Mutating a minibinder against a Shewanella DUF1285 protein

The target is a DUF1285 domain-containing protein from Shewanella.

Target sequence: MTSKKAQLTKVTDAISSLTHDTPLCTEEVIFKINANGDWFYLGGKLPLKFSKLFASILNRIGEEYFLITPVEKLRVSVEHQALMIVDYHSEAGGNFTLKSSINTEHLVSSFEQFIIAEDSITLTLEREVEARLNRACFYRFIDEFIA

Starting minibinder: SLDEEITKYLKVMLNADELPDEVFQKIKRDFKRFVERKRKEAEKEGEDLKSPRYGLLGLLNFYLEEEEKKRKRRRQ

Structure prediction before any mutation:
């Protein structure tokens, strides 16, 4: 069983195992993610292709966010949730596919992963990264599944 | 400045995965030399090499190495 998915999973697992040993650069912060999920490098908005690339190695560890590779660990300042969800598709059995504002896609296998509050719907995704539904998705989700 | 040079390389690398192999190899070599030069200059001037800017340079170099590995597998 050597599918591309299995190979990707092995690479992801190897990167995860190195998070403890990768030395942190200084505490200075050059990457920021604002409340809308937009990425900034030194105050300038990143092109979406780089935002998507860096999001693939974004990790949340104890409420703090880092870009982590085998050789580098860089702090990222996140204002609210790191991902803004702008669309979703629900399937039978409670599965969801979420699409973020930076064109990443996320599989959710349980309705219970959604944390439903008065004014927001959030969830925790791979690498402990947090996401929030945008206003349109929030009202759509409420109408479809709650009301 | 270093921030301006990094920004220029980010723009050059935006579509690195789509470049012809010869162009990709040139960019990879030029960037590696750029990183080595900047680190040597920083050491000579006493600049802190732990600045996240040097971490970003390392991260970008890592992604170019990963793309090179993908290209080698396609040539097999």

Every structure and every effect on binding described here is a computational prediction, not a measurement.

Variant 1. R53P, in the binder's third helix, is predicted to bind far more weakly than the starting design, our first baseline. Binder R53 forms a salt bridge with target E28, whereas the proline variant cannot be placed on the target with confidence. Proline both removes the charge and tends to disrupt helices, and either could be responsible.

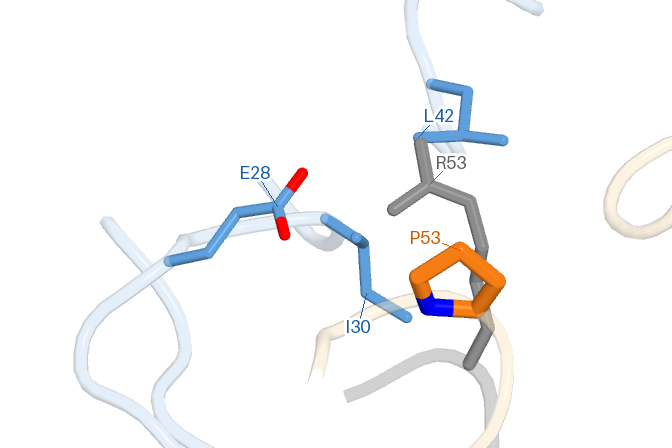
R53P overlaid on the earlier pose near target E28, I30 and L42, with the old side chain in gray, the new one in orange and target residues in blue. Dashes in these pictures mark polar contacts in a single prediction; the discussion ignores those that don't recur across predictions.

Variant 2. With K40R+G55Q+L56M, predicted affinity increases. In helix 3, G55 only grazes target E72 and L74, while glutamine is long enough to pack against both and hydrogen-bond to the backbone of target K73. M56 keeps leucine's contacts with target F31 and Y41 but leaves I30, and binder L59 loses target I57 and T69. Position 40, in helix 2, has no lasting contact either way. The new glutamine contacts are a plausible source of the gain, but this variant cannot separate the mutations. All three enter the baseline.

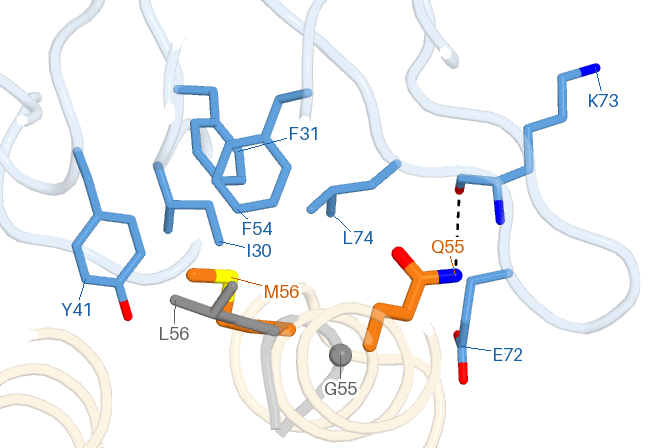
L56M and G55Q among target I30, F31, Y41, E72, K73 and L74.

Variant 3. F62L, further along helix 3, is predicted to be beneficial. The phenylalanine rests on target T69, whereas leucine meets target L53, a natural aliphatic partner. Elsewhere, binder P52, Y63 and E66 gain packing with target E28, K49 and L53, respectively, although binder L14 loses target F50. The smaller side chain may let the helix settle more snugly. F62L is carried forward.

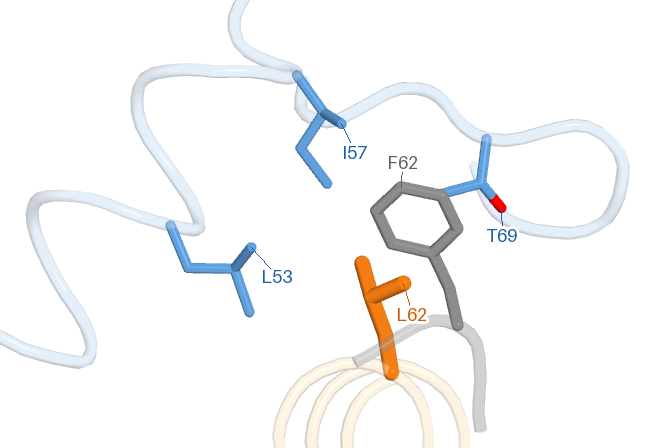
F62L beside target L53, I57 and T69.

Variant 4. N61I, also in helix 3, makes the design less likely to bind, by the model. Neither asparagine nor isoleucine touches the target consistently, so the contacts do not explain the result. The baseline keeps N61.

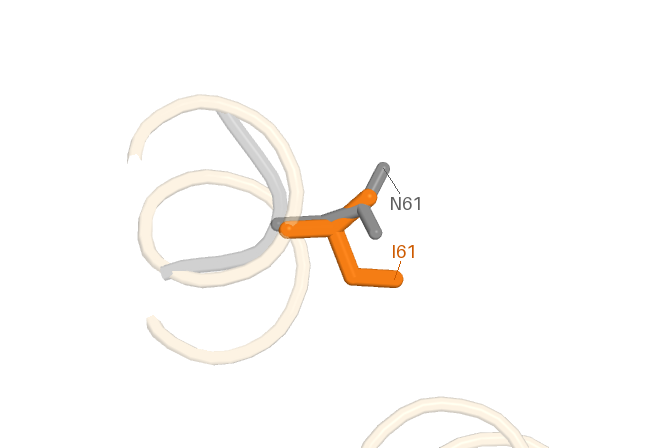
N61I, with the old binder overlaid on the new pose and no target residue near enough to draw.

Variant 5. Computed binding goes up with Y9W+N15K, both in helix 1. Position 9 makes no stable contact before or after, and K15 gives up the asparagine's faint touch on target K49. Neighboring binder L14, however, gains packing against target K49 and F50. The benefit may therefore be indirect, through the seating of helix 1, and cannot be assigned to either mutation alone. The pair joins the baseline.

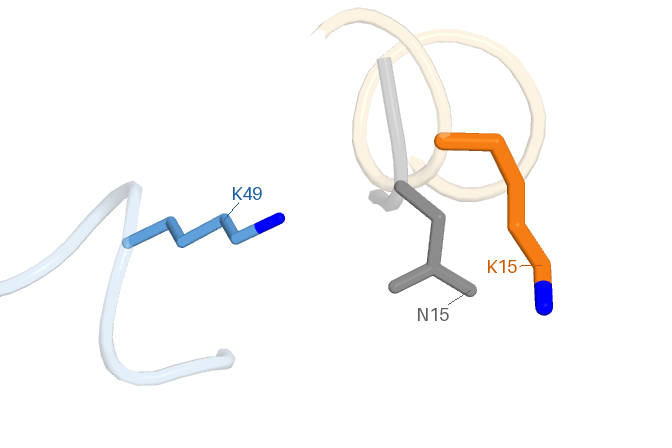
N15K near target K49.

Variant 6. M56L restores the starting residue at this position, and predicted affinity decreases sharply. Leucine still contacts target F31 and Y41 and adds I30. Around it, binder M13 gains target F50 as binder L14 loses it, binder L59 trades target F31 for L67, and binder L62 leaves target L53. This reversion isolates one mutation from variant 2 and shows that methionine matters in the current baseline. Its flexible, unbranched chain may fit the aromatic rings without displacing the rest of the interface.

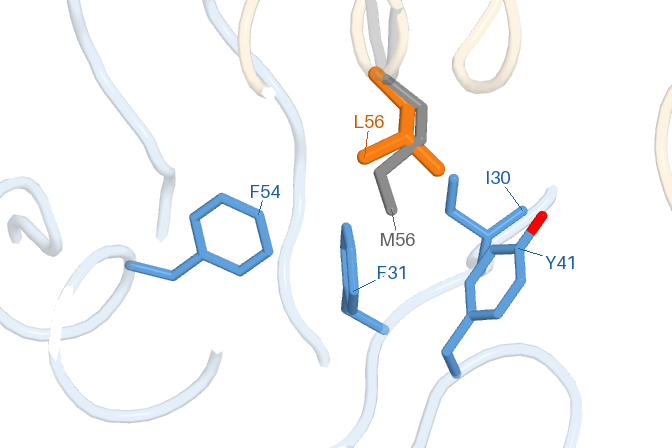
M56L against target I30, F31, Y41 and F54, with the old binder overlaid on the new pose.

Variant 7. M56I+L60W, both in helix 3, is predicted to be strongly deleterious. I56 keeps target F31 but exchanges Y41 for L74, while W60 spreads from leucine's partner, target F50, onto Y41 and F54. Binder Q55 loses both its packing on target E72 and its hydrogen bond to K73, and binder L59 shifts from target F31 to L67. Branching at 56, bulk at 60 or both may push the helix out of position.

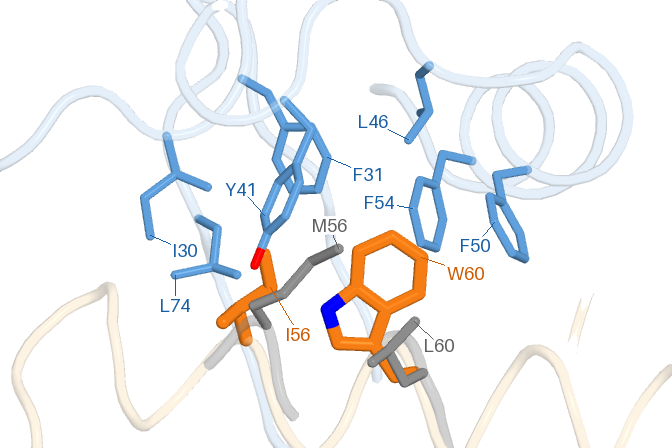
M56I and L60W with target F31, Y41, F50, F54 and L74, the old binder overlaid on the new pose.

Variant 8. By the model, R53P+M56L+L62E is much less likely to bind. No reliable complex emerges, so there are no new contacts to read. The first two mutations have each been unfavorable alone, and the third puts a charge where leucine lay against hydrophobic target L53. Whether that charge adds a cost of its own cannot be told.

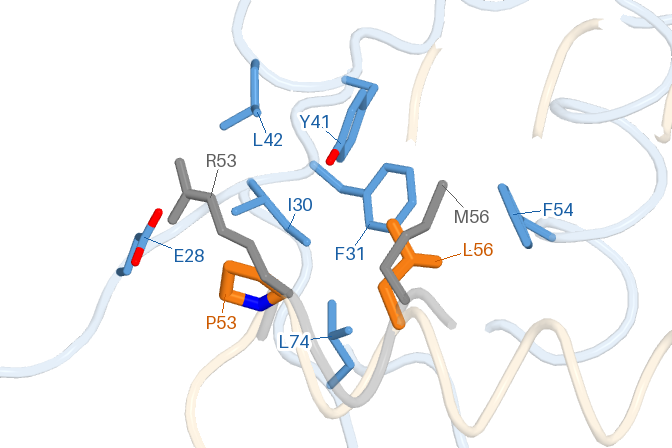
M56L and R53P near target E28, I30, F31 and Y41.

Variant 9. Computed binding goes down with L60M+L62R+Y63F, all in helix 3. M60 loses leucine's hold on target F50, and R62 only skims target L53, I57 and T69, where L62 packed against L53. F63 preserves the tyrosine's contacts with target K49, F50 and L53, while binder L14 stops packing on K49. Thinner hydrophobic contact at 60 and 62 is a reasonable explanation, though the missing hydroxyl at 63 could also contribute.

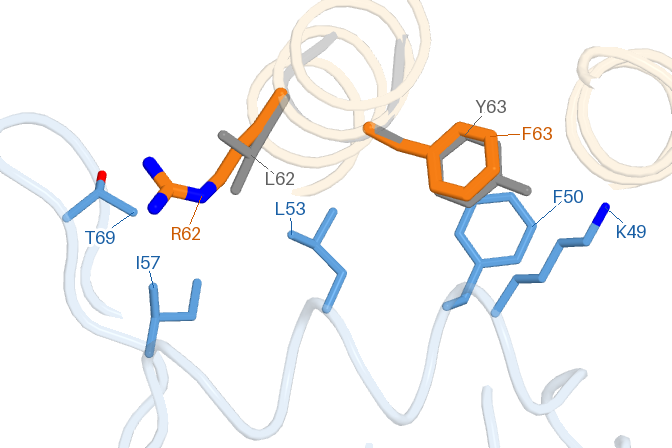
Y63F and L62R with target K49, F50, L53, I57 and T69, the old binder overlaid on the new pose.

Variant 10. L14I+L59V+Y63M is predicted to bind much more weakly. In the baseline, binder L14 covers target P47, K49 and F50, binder L59 covers target F31, F54 and L74, and binder Y63 covers target K49, F50 and L53. With the mutations, the model finds no convincing arrangement. All the replacements are hydrophobic, which suggests that shape and reach also matter at one or more of these sites.

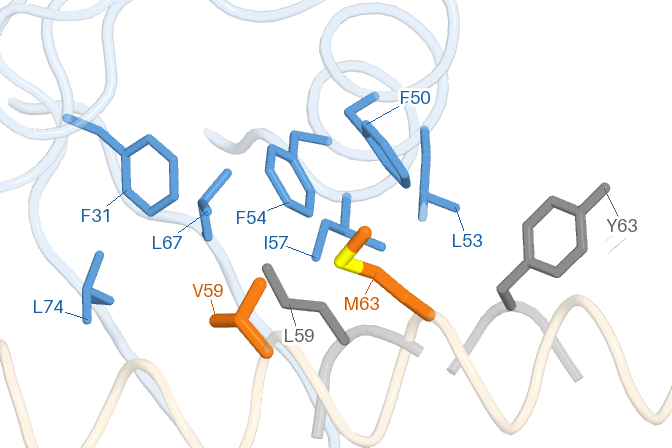
L59V and Y63M among target F31, F50, L53, F54 and L74.

Variant 11. D3L, near the start of helix 1, brings a large decrease in predicted affinity. D3 lies against target L42, so leucine might seem a good match, yet the binder's placement becomes uncertain. That contact does not explain the loss. Aspartate often stabilizes the first turn of a helix, and it may do so here.

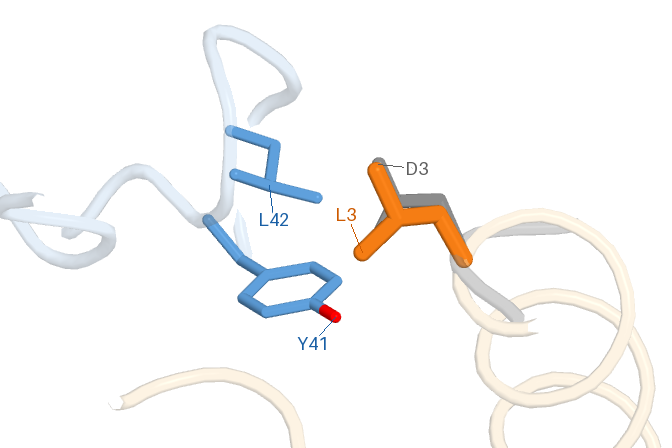
D3L overlaid on the earlier pose beside target Y41 and L42.

Variant 12. For L14Q+D48Q+L62T, computed binding falls steeply. Q14 retains target P47 and the backbone hydrogen bond to K49, but no longer packs on K49 or F50. T62 loses target L53, and Q48, in a loop, loses a marginal contact with target T26. Binder M56 gains target F54, but binder P52 and E66 leave target L74 and L53, and the hydrogen bond from binder Q55 disappears. Polar residues at 14 and 62 probably suit this nonpolar surface poorly.

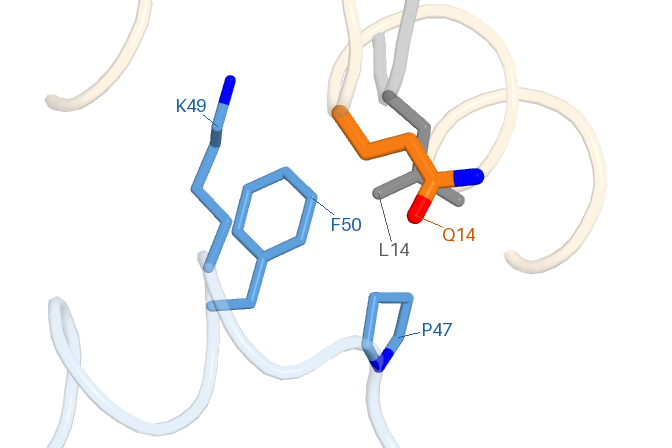
L14Q beside target P47, K49 and F50.

Variant 13. M56D+E66M, in helix 3, is predicted to be highly deleterious. The baseline has M56 on target F31 and Y41 and E66 on target L53, while the variant has no dependable binding mode. Burying a short, charged aspartate against aromatic rings is the likelier problem, although E66M is not tested separately.

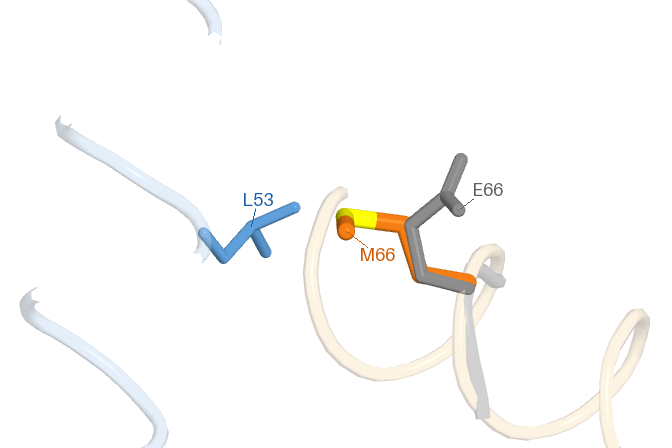
E66M overlaid on the earlier pose next to target L53.

Variant 14. With M56W, the design is far less likely to bind, by the model. Tryptophan keeps target F31 and Y41, adds I30 and F54, and even hydrogen-bonds to Y41. Meanwhile, binder L10 loses its contact with that same tyrosine. The large ring may crowd a spot that helices 1 and 3 share. Notice that extra contacts at one residue need not improve the interface as a whole.

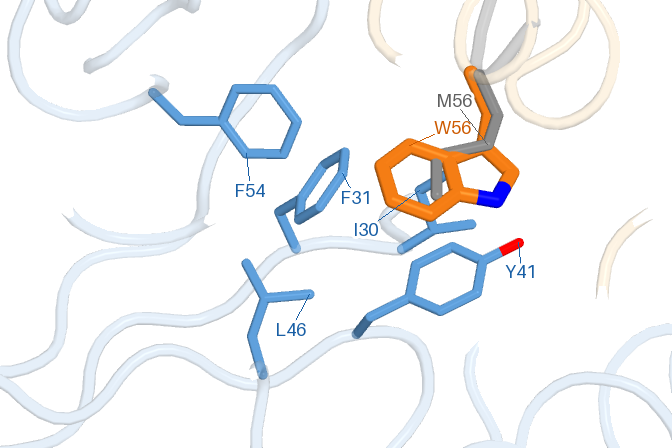
M56W among target I30, F31, Y41 and F54, with the old binder overlaid on the new pose.

Variant 15. T7L+M13Q+D17W, all in helix 1, greatly decreases predicted affinity. L7 firms up a light contact with target Y41, and Q13, like methionine, only brushes target F50. W17 lies across target K49, F50 and L53 but gives up the aspartate's salt bridge to K49, and binder L14 loses its backbone hydrogen bond to that lysine. Helix 3 contacts also shift, with binder L59 leaving target F31 and binder L62 moving from target L53 to T69. The added packing apparently cannot make up for these losses.

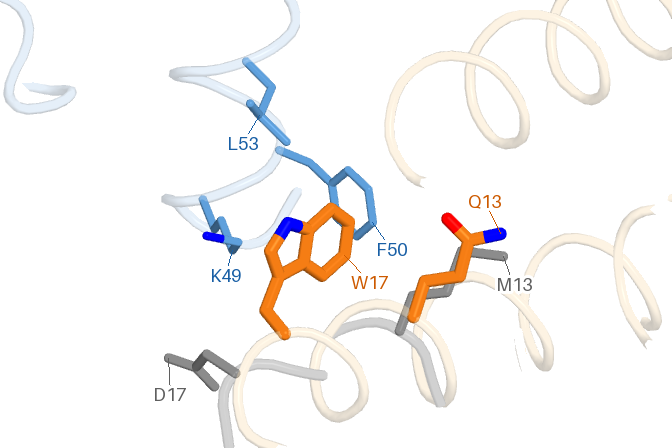
D17W and M13Q near target K49, F50 and L53.

Variant 16. The helix 3 combination Q55E+G58H+Y63W is predicted to bind far more weakly. E55 still packs on target E72 and L74, but lacks the hydrogen bond to K73 and brings a negative charge close to E72. H58 reaches target T69 and V71, and W63 keeps the tyrosine's partners while adding a hydrogen bond to the backbone of target K49. Binder L14 loses packing on target K49 and F50, as does binder L62 on target L53. Charge repulsion and added bulk are both plausible causes.

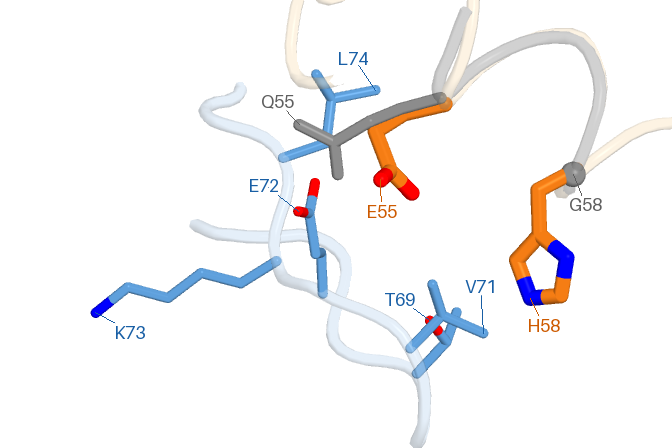
Q55E and G58H with target T69, V71, E72, K73 and L74.

Variant 17. R53K+L60I sends computed binding sharply down. In the baseline, R53 pairs with target E28 and L60 sits on target F50, but the model cannot settle on a position for the variant. Charge and hydrophobicity are both conserved, so the loss may reflect a need for arginine's geometry, leucine's shape or both.

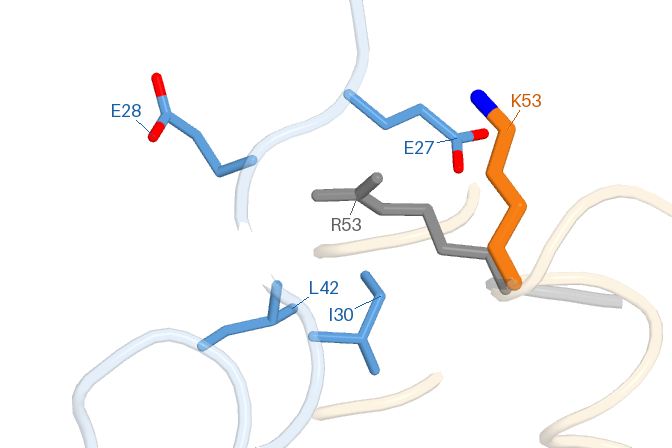
R53K near target E27, E28, I30 and L42.

Variant 18. D3Y+M56I is predicted to be severely deleterious. It replaces the binder residues that meet target L42 and target F31 and Y41, and no trustworthy complex results. Both positions have been sensitive to other single mutations, so either change could be enough.

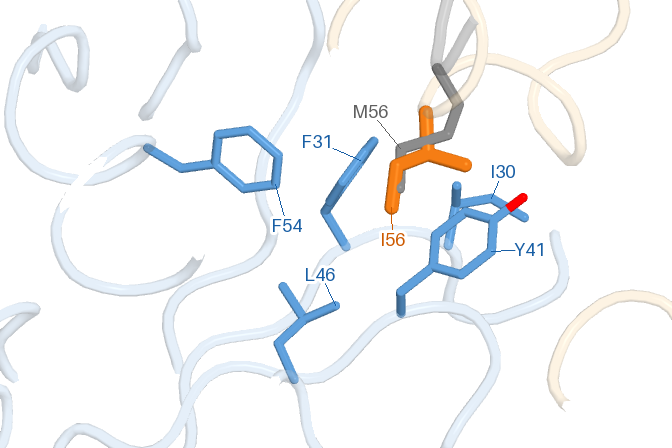
M56I among target I30, F31, Y41, L46 and F54.

Variant 19. L60H leaves the design much less likely to bind, by the model. Leucine contacts target F50, whereas with histidine the binder has no well-defined place on the target. A polar ring is probably a poor substitute at this hydrophobic site. Variants with tryptophan, methionine or isoleucine here also fare worse, though always alongside other mutations.

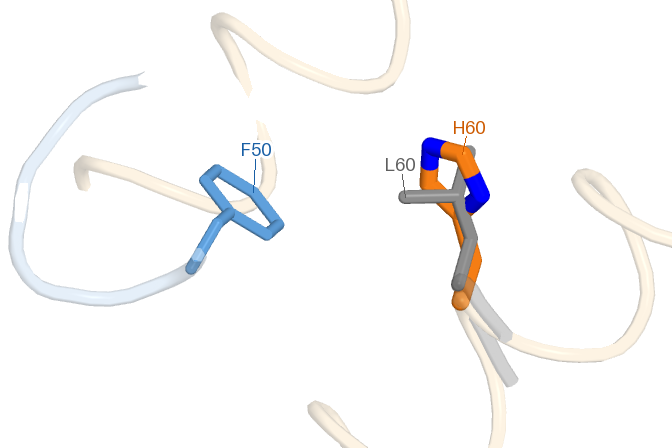
L60H overlaid on the earlier pose beside target F50.

The best design overall is variant 5, which carries Y9W+N15K+K40R+G55Q+L56M+F62L. It is predicted to bind far more tightly than the starting design, and its interface is modelled with confidence.

Final sequence: SLDEEITKWLKVMLKADELPDEVFQKIKRDFKRFVERKRREAEKEGEDLKSPRYQMLGLLNLYLEEEEKKRKRRRQ

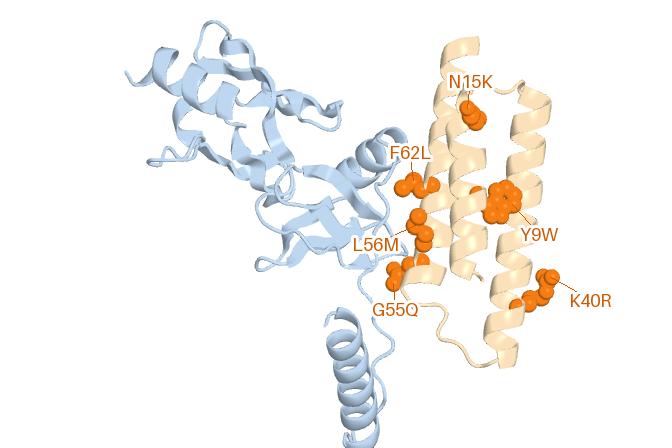
The final complex, with the target in pale blue, the binder in pale orange and side chains that differ from the start as orange spheres.

For this target, the predictions favor a binder that covers target F31, Y41, F50, L53, F54 and L74 with closely fitted hydrophobic side chains. Binder helix 1 supplies I6, L10 and L14, and helix 3 supplies P52, M56, L59, L60, L62 and Y63. Single mutations give the clearest preferences: methionine over leucine or tryptophan at 56, leucine over histidine at 60, and leucine over phenylalanine at 62.

Around that core, the favored design has matched polar partners: binder R53 with target E28, binder D17 with target K49, and a neutral glutamine at 55 bonded to the backbone of target K73. The predictions also favor keeping binder D3 and N61, for reasons the contacts do not reveal. They argue against proline at 53 and, on the weaker evidence of combined mutations, against negative charge at 55 or 56, polar residues at 14 or 62, and large rings that gain contacts at their neighbors' expense.